# Tuning a minibinder against an SbtR-like regulator

The starting design was a 91-residue minibinder that laid two helices against a mostly helical surface of its target, an Actinomycetota protein containing a transcriptional regulator SbtR-like C-terminal domain. All structures and binding effects here were computed, and none were measured.

Target: MENLSATVEDLLATQPPARALRTWFLRLADLIRIKHGLGDALNTATARDVIDATYAPVLGAIRRLLDAGEQAGELRPGLDESDVLLLMGCLWRVPAGTAGKAQADRLIDTVIHALRPA

Starting binder: GLEELERKIEKQEAIIKAAENYLADLVADFLEAVKKLENAPGSEKAKKYQEAIDRYKDIWRQAEVILDLYFELDALIEEYEKELKKELAAN

Predicted structure:
């Protein structure tokens, strides 16, 4: 989580903001899939409460990327980072393996397209 | 050469397997921390909550380590394929 947030500045230094956001979510999807095989045992309400509490750095990273995208004219203004994270919530349900990677890529591309200015 | 790259690939694969085994241990640690939180008296709930958070963060850190190890393996495989193609062209 902390390393994922630190990666944001590296991505923005090397890529336009909308592309940086896409790359960032692709890495998040890869990390989620690595953990996915450990998955169903983490499915209690208490475990979910603890997991949800760890999302603050993720929200901060998304906020930074959305701000950069707005400033560059690549993403629409007024986007809420918790809404974007909620839209990306489907990444937790993507299966492990090659089929899940392809599905995650398509889902990320779909959401990023929806975030572009009208 | 190819023999050295094969040894590096095998070593990297063993490192990845060990890292994945450790990830399973960290998941077990997280589940234990959650159980302790569920059973904690109210005066200890905040401390046990933070301990469970820390154990979940450990899982994410290890997932990042494993992802980087897979990137290193991919680079070794690419180098091996490049060297193999070069040696076949020379013969």
């Amino acid at each position: 989580m902390e390393n994922l947030s630190a990666t944001v500045e590296d991505l923005l230094a090397t890529q336009p903001p909308a592309r940086a956001l896409r790359t960032w979510f692709l890495r998040l999807a890869d990390l989620i899939r690595i953990k996915h095989g450990l998955g169903d045992a983490l499915n209690t309400a208490t475990a979910r409460d603890v997991i949800d509490a760890t999302y603050a750095p993720v929200l901060g990273a998304i906020r930074r990327l959305l701000d950069a995208g707005e400033q560059a004219g690549e993403l629409r203004p007024g986007l809420d980072e918790s809404d974007v994270l909620l839209l990306m919530g489907c990444l937790w349900r993507v299966p492990a393996g090659t089929a899940g990677k392809a599905q995650a890529d398509r889902l990320i591309d779909t959401v990023i397209h929806a975030l572009r200015p009208a | 050469g190819l023999e050295e790259l094969e040894r590096k690939i095998e070593k990297q694969e063993a490192i990845i397997k060990a890292a994945e085994n450790y990830l399973a241990d960290l998941v077990a640690d997280f589940l234990e921390a959650v159980k302790k939180l569920e059973n904690a008296p109210g005066s200890e709930k905040a401390k046990k909550y933070q301990e469970a958070i820390d154990r979940y963060k450990d899982i994410w850190r290890q997932a990042e380590v494993i992802l980087d190890l897979y990137f290193e393996l991919d680079a070794l495989i690419e180098e091996y394929e490049k060297e193999l193609k070069k040696e076949l062209a020379a013969n």

The binder's first helix ran along target residues Leu38 to Ile51, making mainly nonpolar contacts. Its second helix reached from the patch around target Val50, past Lys35, to Arg27 and the target's N-terminus. Each round applied changes to the current lead, meaning the best binder design so far.

## Round 1: L31V and L67I

Binder Leu31, in helix 1, touched target Ala41 and Leu42, while Leu67, in helix 2, rested against target Arg27, Asp30, Leu31 and Ile34. Together, L31V and L67I left a weaker predicted binder, with no reliable pose. Both replacements are β-branched and may suit a helix less well, but neither could be blamed individually.

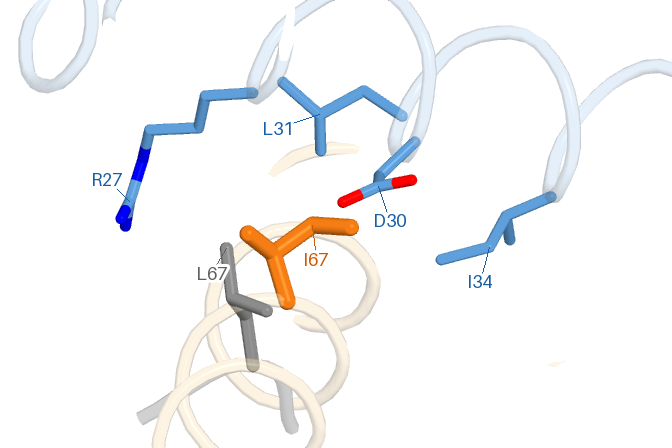
L67I beside target Arg27, Asp30, Leu31 and Ile34, with the old side chain gray, the new one orange and target residues blue. These views use one predicted model apiece and draw its polar contacts as dashes; the description keeps to bonds found in a majority of the models.

## Round 2: I53N

I53N put a polar amide in helix 2, where isoleucine had touched target Val50. Incorporating it was predicted to reduce affinity sharply. The binding geometry became uncertain, but asparagine would plausibly be a poor partner for valine's nonpolar surface.

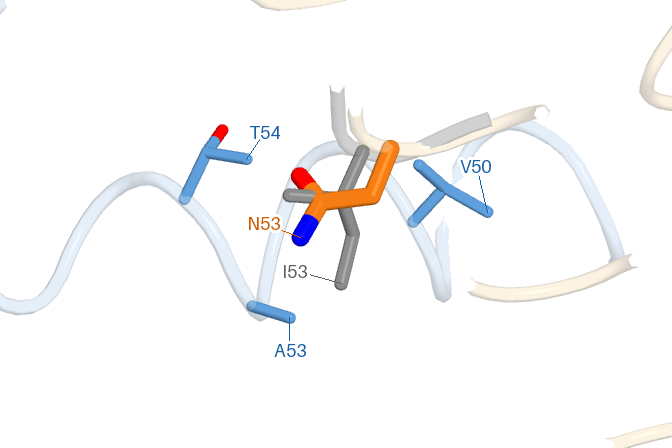
I53N with target Val50, Ala53 and Thr54.

## Round 3: L37I

L37I shifted the branch point of a helix 1 side chain lying against target Thr46. Carrying it, the binder was expected to attach about as firmly as before, and the change was not kept. Isoleucine still met Thr46, suggesting that either shape served, although several contacts elsewhere shifted.

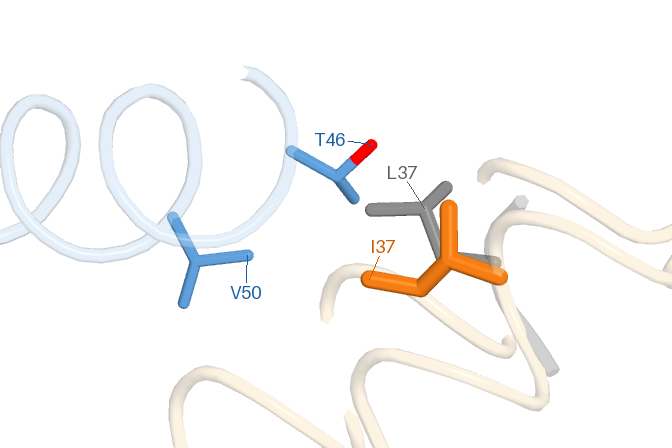
L37I with target Thr46 and Val50.

## Round 4: V34L

V34L enlarged a helix 1 residue that contacted target Thr46 and Ala47. It left a roughly equal predicted binder, so the starting design remained the current lead. Leucine also reached target Val50, but binder Phe30 lost touch with target Leu42 and Ala47. These and other shifts may have cancelled out.

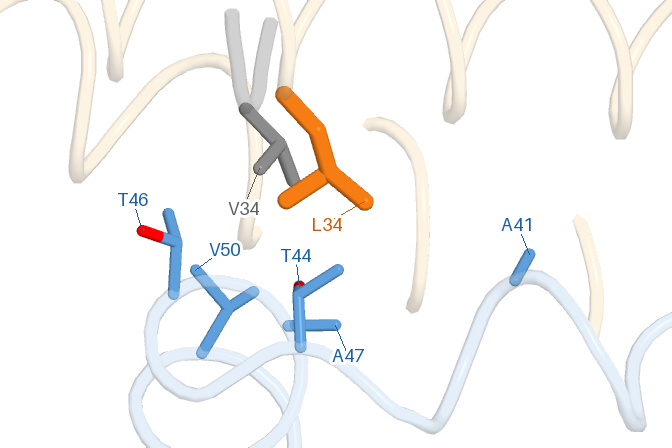
V34L with target Ala41, Thr44, Thr46, Ala47 and Val50.

## Round 5: E38Y and E64V

Binder Glu38, in helix 1, hydrogen-bonded to target Thr46. Glu64, in helix 2, did the same with target Asn3 and also touched target Leu31. Incorporating E38Y and E64V greatly reduced computed affinity and gave no dependable pose. Removing the hydrogen-bonding carboxylates was a likely cause, though their separate costs were unknown.

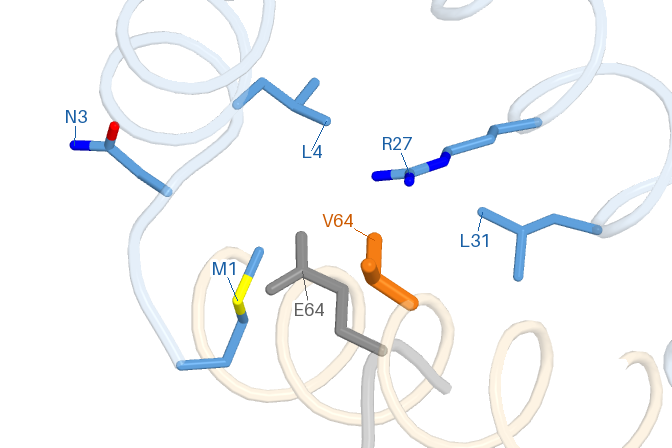
E64V with target Met1, Asn3, Leu4, Arg27 and Leu31.

## Round 6: E64R

E64R reversed the charge of the same glutamate beside target Asn3 and Leu31. With it, the binder was predicted to attach less firmly. Its placement was unclear, but arginine may have disrupted the Asn3 hydrogen bond or been repelled by nearby target Arg27.

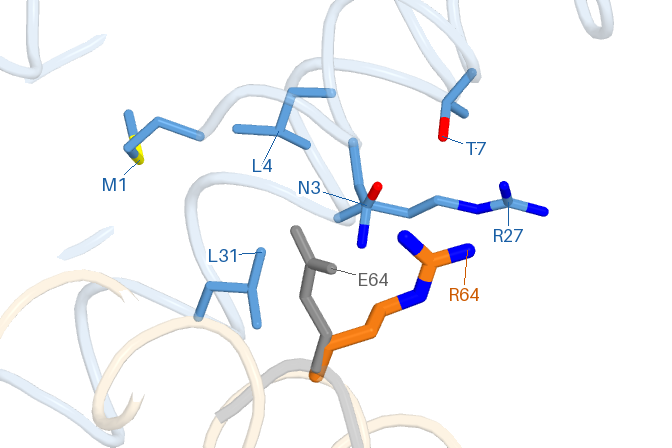
E64R with target Met1, Asn3, Leu4, Thr7, Arg27 and Leu31.

## Round 7: L67F

L67F introduced an aromatic ring where leucine had nestled among target Arg27, Asp30, Leu31 and Ile34. This left a weaker modelled binder whose contacts could not be trusted. Read alongside round 1, it suggested that this spot needed leucine's shape as well as its hydrophobicity.

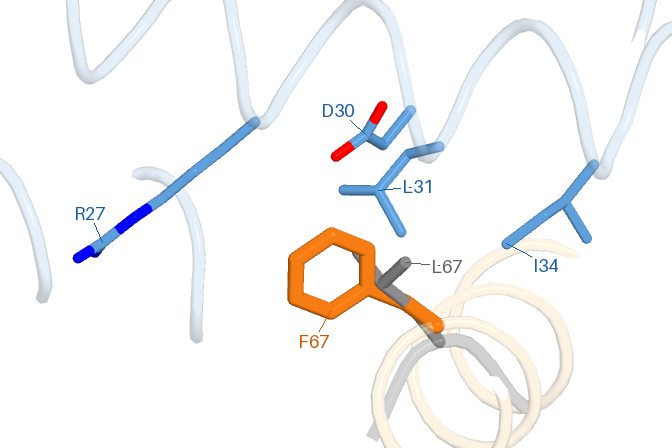
L67F with target Arg27, Asp30, Leu31 and Ile34.

## Round 8: A63F

A63F replaced a small helix 2 side chain that sat against target Lys35. Incorporating it was predicted to cut affinity severely. No clear pose emerged, but a rigid ring probably crowded a place where the helices approached closely.

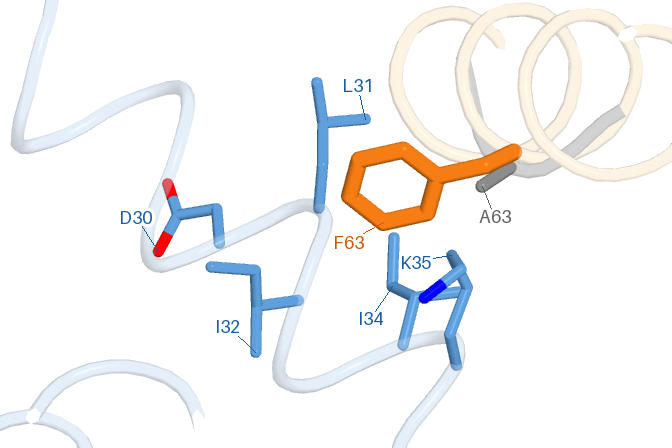
A63F laid onto the earlier design's pose, with target Asp30, Leu31, Ile32, Ile34 and Lys35.

## Round 9: W60D and A63D

In helix 2, Trp60 covered target Met1, Leu28, Leu31, Ile32 and Lys35, and Ala63 touched that same lysine. Carrying W60D and A63D, the binder was expected to attach more firmly, and it became the current lead.

Both aspartates formed salt bridges with target Lys35, and Asp63 also contacted target Ile34. Binder Tyr56 and Ile59 stopped packing against the lysine. Residues three apart lie about one helical turn from each other, so they can converge on one partner. This charge pairing apparently outweighed the lost tryptophan packing, although neither change was tested alone.

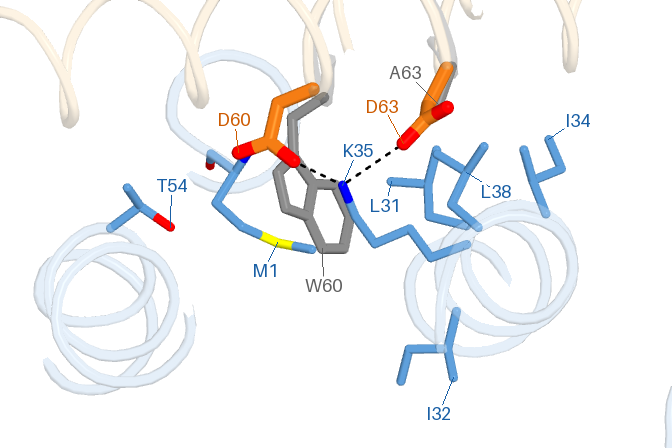
W60D and A63D with target Met1, Leu31, Ile32, Ile34, Lys35, Leu38 and Thr54.

## Round 10: A52K

A52K placed a long, charged side chain in helix 2, where alanine had met target Val50. It left a far weaker predicted binder with no settled pose. Lysine may have been too large, or too costly to strip of water beside a nonpolar patch.

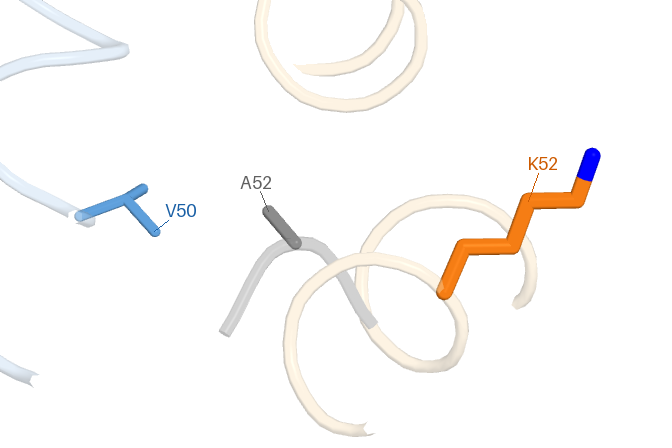
A52K laid onto the earlier design's pose, with target Val50.

## Round 11: F71Y

F71Y added a hydroxyl to a helix 2 ring that had made no consistent target contact. Incorporating it boosted computed affinity substantially, and it joined both aspartates in the current lead. Tyr71 hydrogen-bonded to target Asp30. Phenylalanine's side chain cannot donate such a bond, so the hydroxyl probably turned an idle edge position into an anchor while adding little bulk.

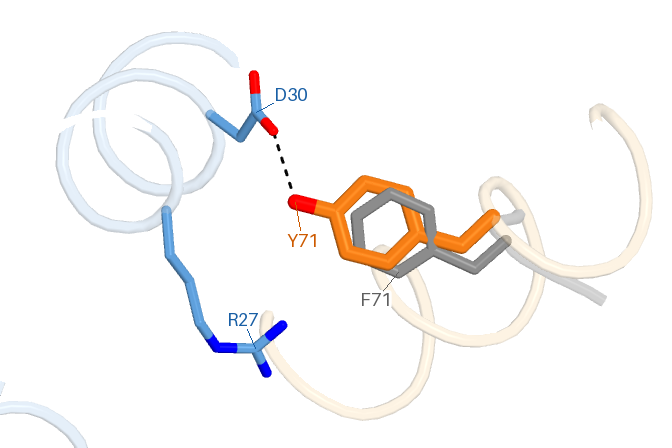
F71Y with target Arg27 and Asp30.

## Round 12: I53M and I59M

In the current lead's second helix, Ile53 contacted target Val50 and Thr54, while Ile59 only grazed target Leu38. With I53M and I59M, the binder was predicted to hold less firmly, and the pair was dropped.

Met53 additionally reached target Ala53, and Met59 brushed target Leu38 and Leu42. Binder Tyr49 gained a hydrogen bond to the backbone of target Asp49, while binder Tyr56 lost its bond to target Lys35. The cost of ordering flexible methionines may have outweighed the extra reach, though either change could have been responsible.

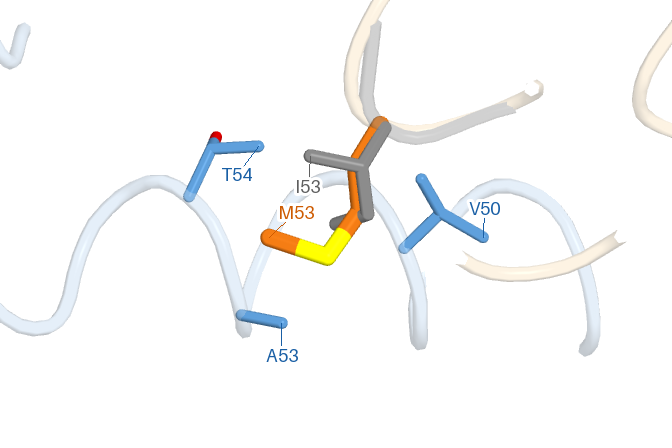
I53M with target Val50, Ala53 and Thr54.

## Round 13: K57T

K57T removed a helix 2 lysine that lay against target Glu2 and formed a salt bridge with it. The change left a weaker predicted binder. Threonine, short and neutral, scarcely reached Glu2, pointing to the lost charge pair as the cause.

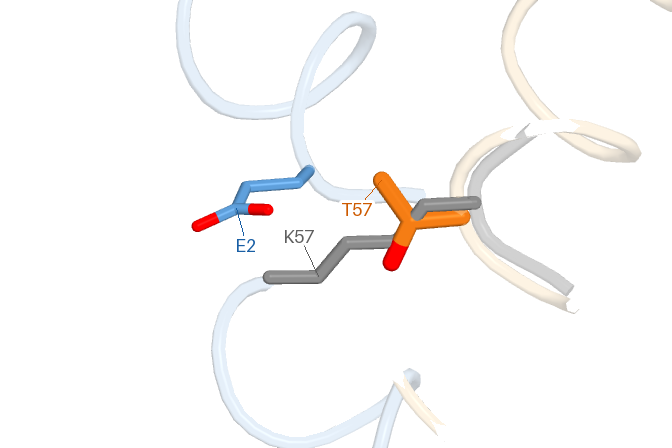
K57T with target Glu2.

## Round 14: F30M

F30M replaced the helix 1 ring seated among target Leu42, Ala47, Val50 and Ile51. Incorporating it was expected to reduce affinity greatly. Without a reliable pose, the likeliest explanation was that slender, flexible methionine could not fill this hydrophobic patch as the ring had.

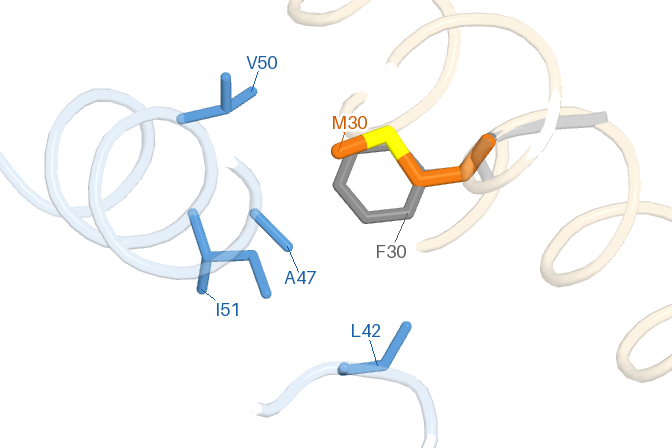
F30M laid onto the earlier design's pose, with target Leu42, Ala47, Val50 and Ile51.

## Round 15: L23Q

L23Q put a polar residue in helix 1, where leucine had touched target Leu38. Carrying it, the binder was predicted to attach more firmly, and this version became the current lead. Glutamine still lay against Leu38, while binder Tyr56 lost its hydrogen bond to target Lys35. These contacts did not explain the gain.

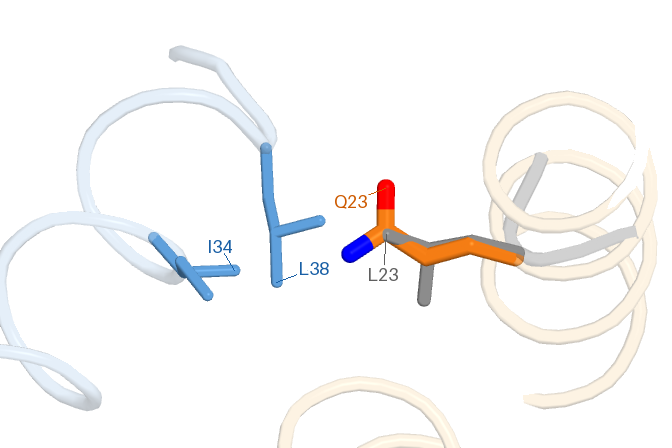
L23Q with target Ile34 and Leu38.

## Round 16: K57D

K57D reversed the charge of the binder lysine paired with target Glu2. It left a weaker computed binder and was discarded. Asp57 sat close to Glu2, presumably replacing attraction with repulsion. As with threonine, giving up the positive charge appeared costly.

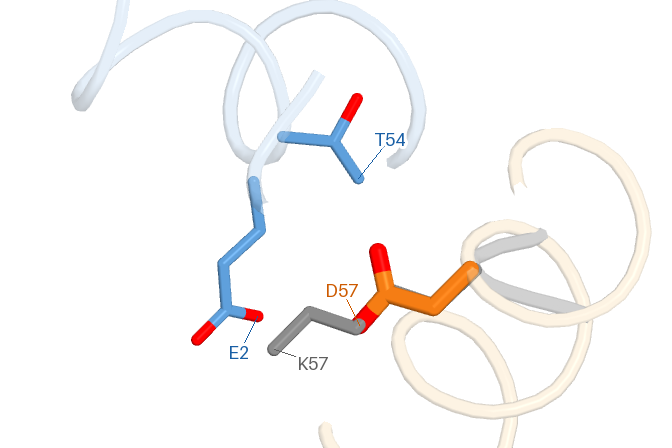
K57D with target Glu2 and Thr54.

## The final design and what the target wants

The best design carried L23Q, W60D, A63D and F71Y. It was predicted to bind far better than the starting design, with a confidently modelled interface.

Final binder: GLEELERKIEKQEAIIKAAENYQADLVADFLEAVKKLENAPGSEKAKKYQEAIDRYKDIDRQDEVILDLYYELDALIEEYEKELKKELAAN

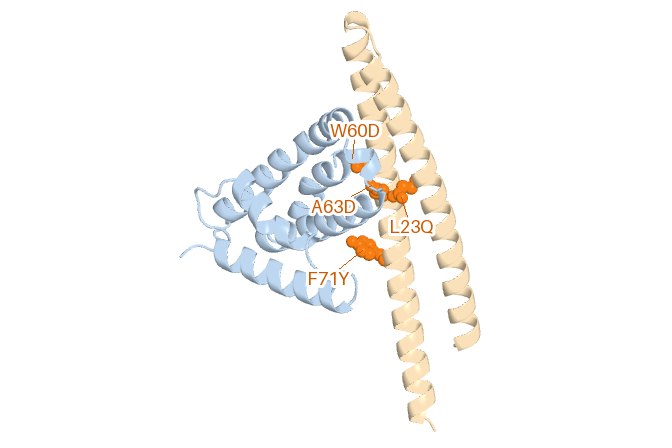
The whole final complex, with the target pale blue, the binder pale orange and side chains that differ from the start as orange spheres.

Around target Val50, the predictions favored closely fitted nonpolar binder residues: aromatic Phe30, small Ala52 and branched Ile53. Nearby positions 34 and 37 tolerated conservative swaps, and position 23 preferred glutamine to leucine for unclear reasons.

Along the rest of helix 2, they favored matching the target's charged and polar groups. Binder Lys57 paired with target Glu2, binder Asp60 and Asp63 with target Lys35, and binder Glu64 with target Asn3 and Arg27. Binder Asp68 also paired with Arg27 but was never varied. Leucine suited position 67, and tyrosine at 71 supplied a hydrogen bond to target Asp30.

The predictions argued against polar or charged replacements at 52 and 53, phenylalanine at 63 or 67, methionine at 30, and charge reversals at 57 or 64.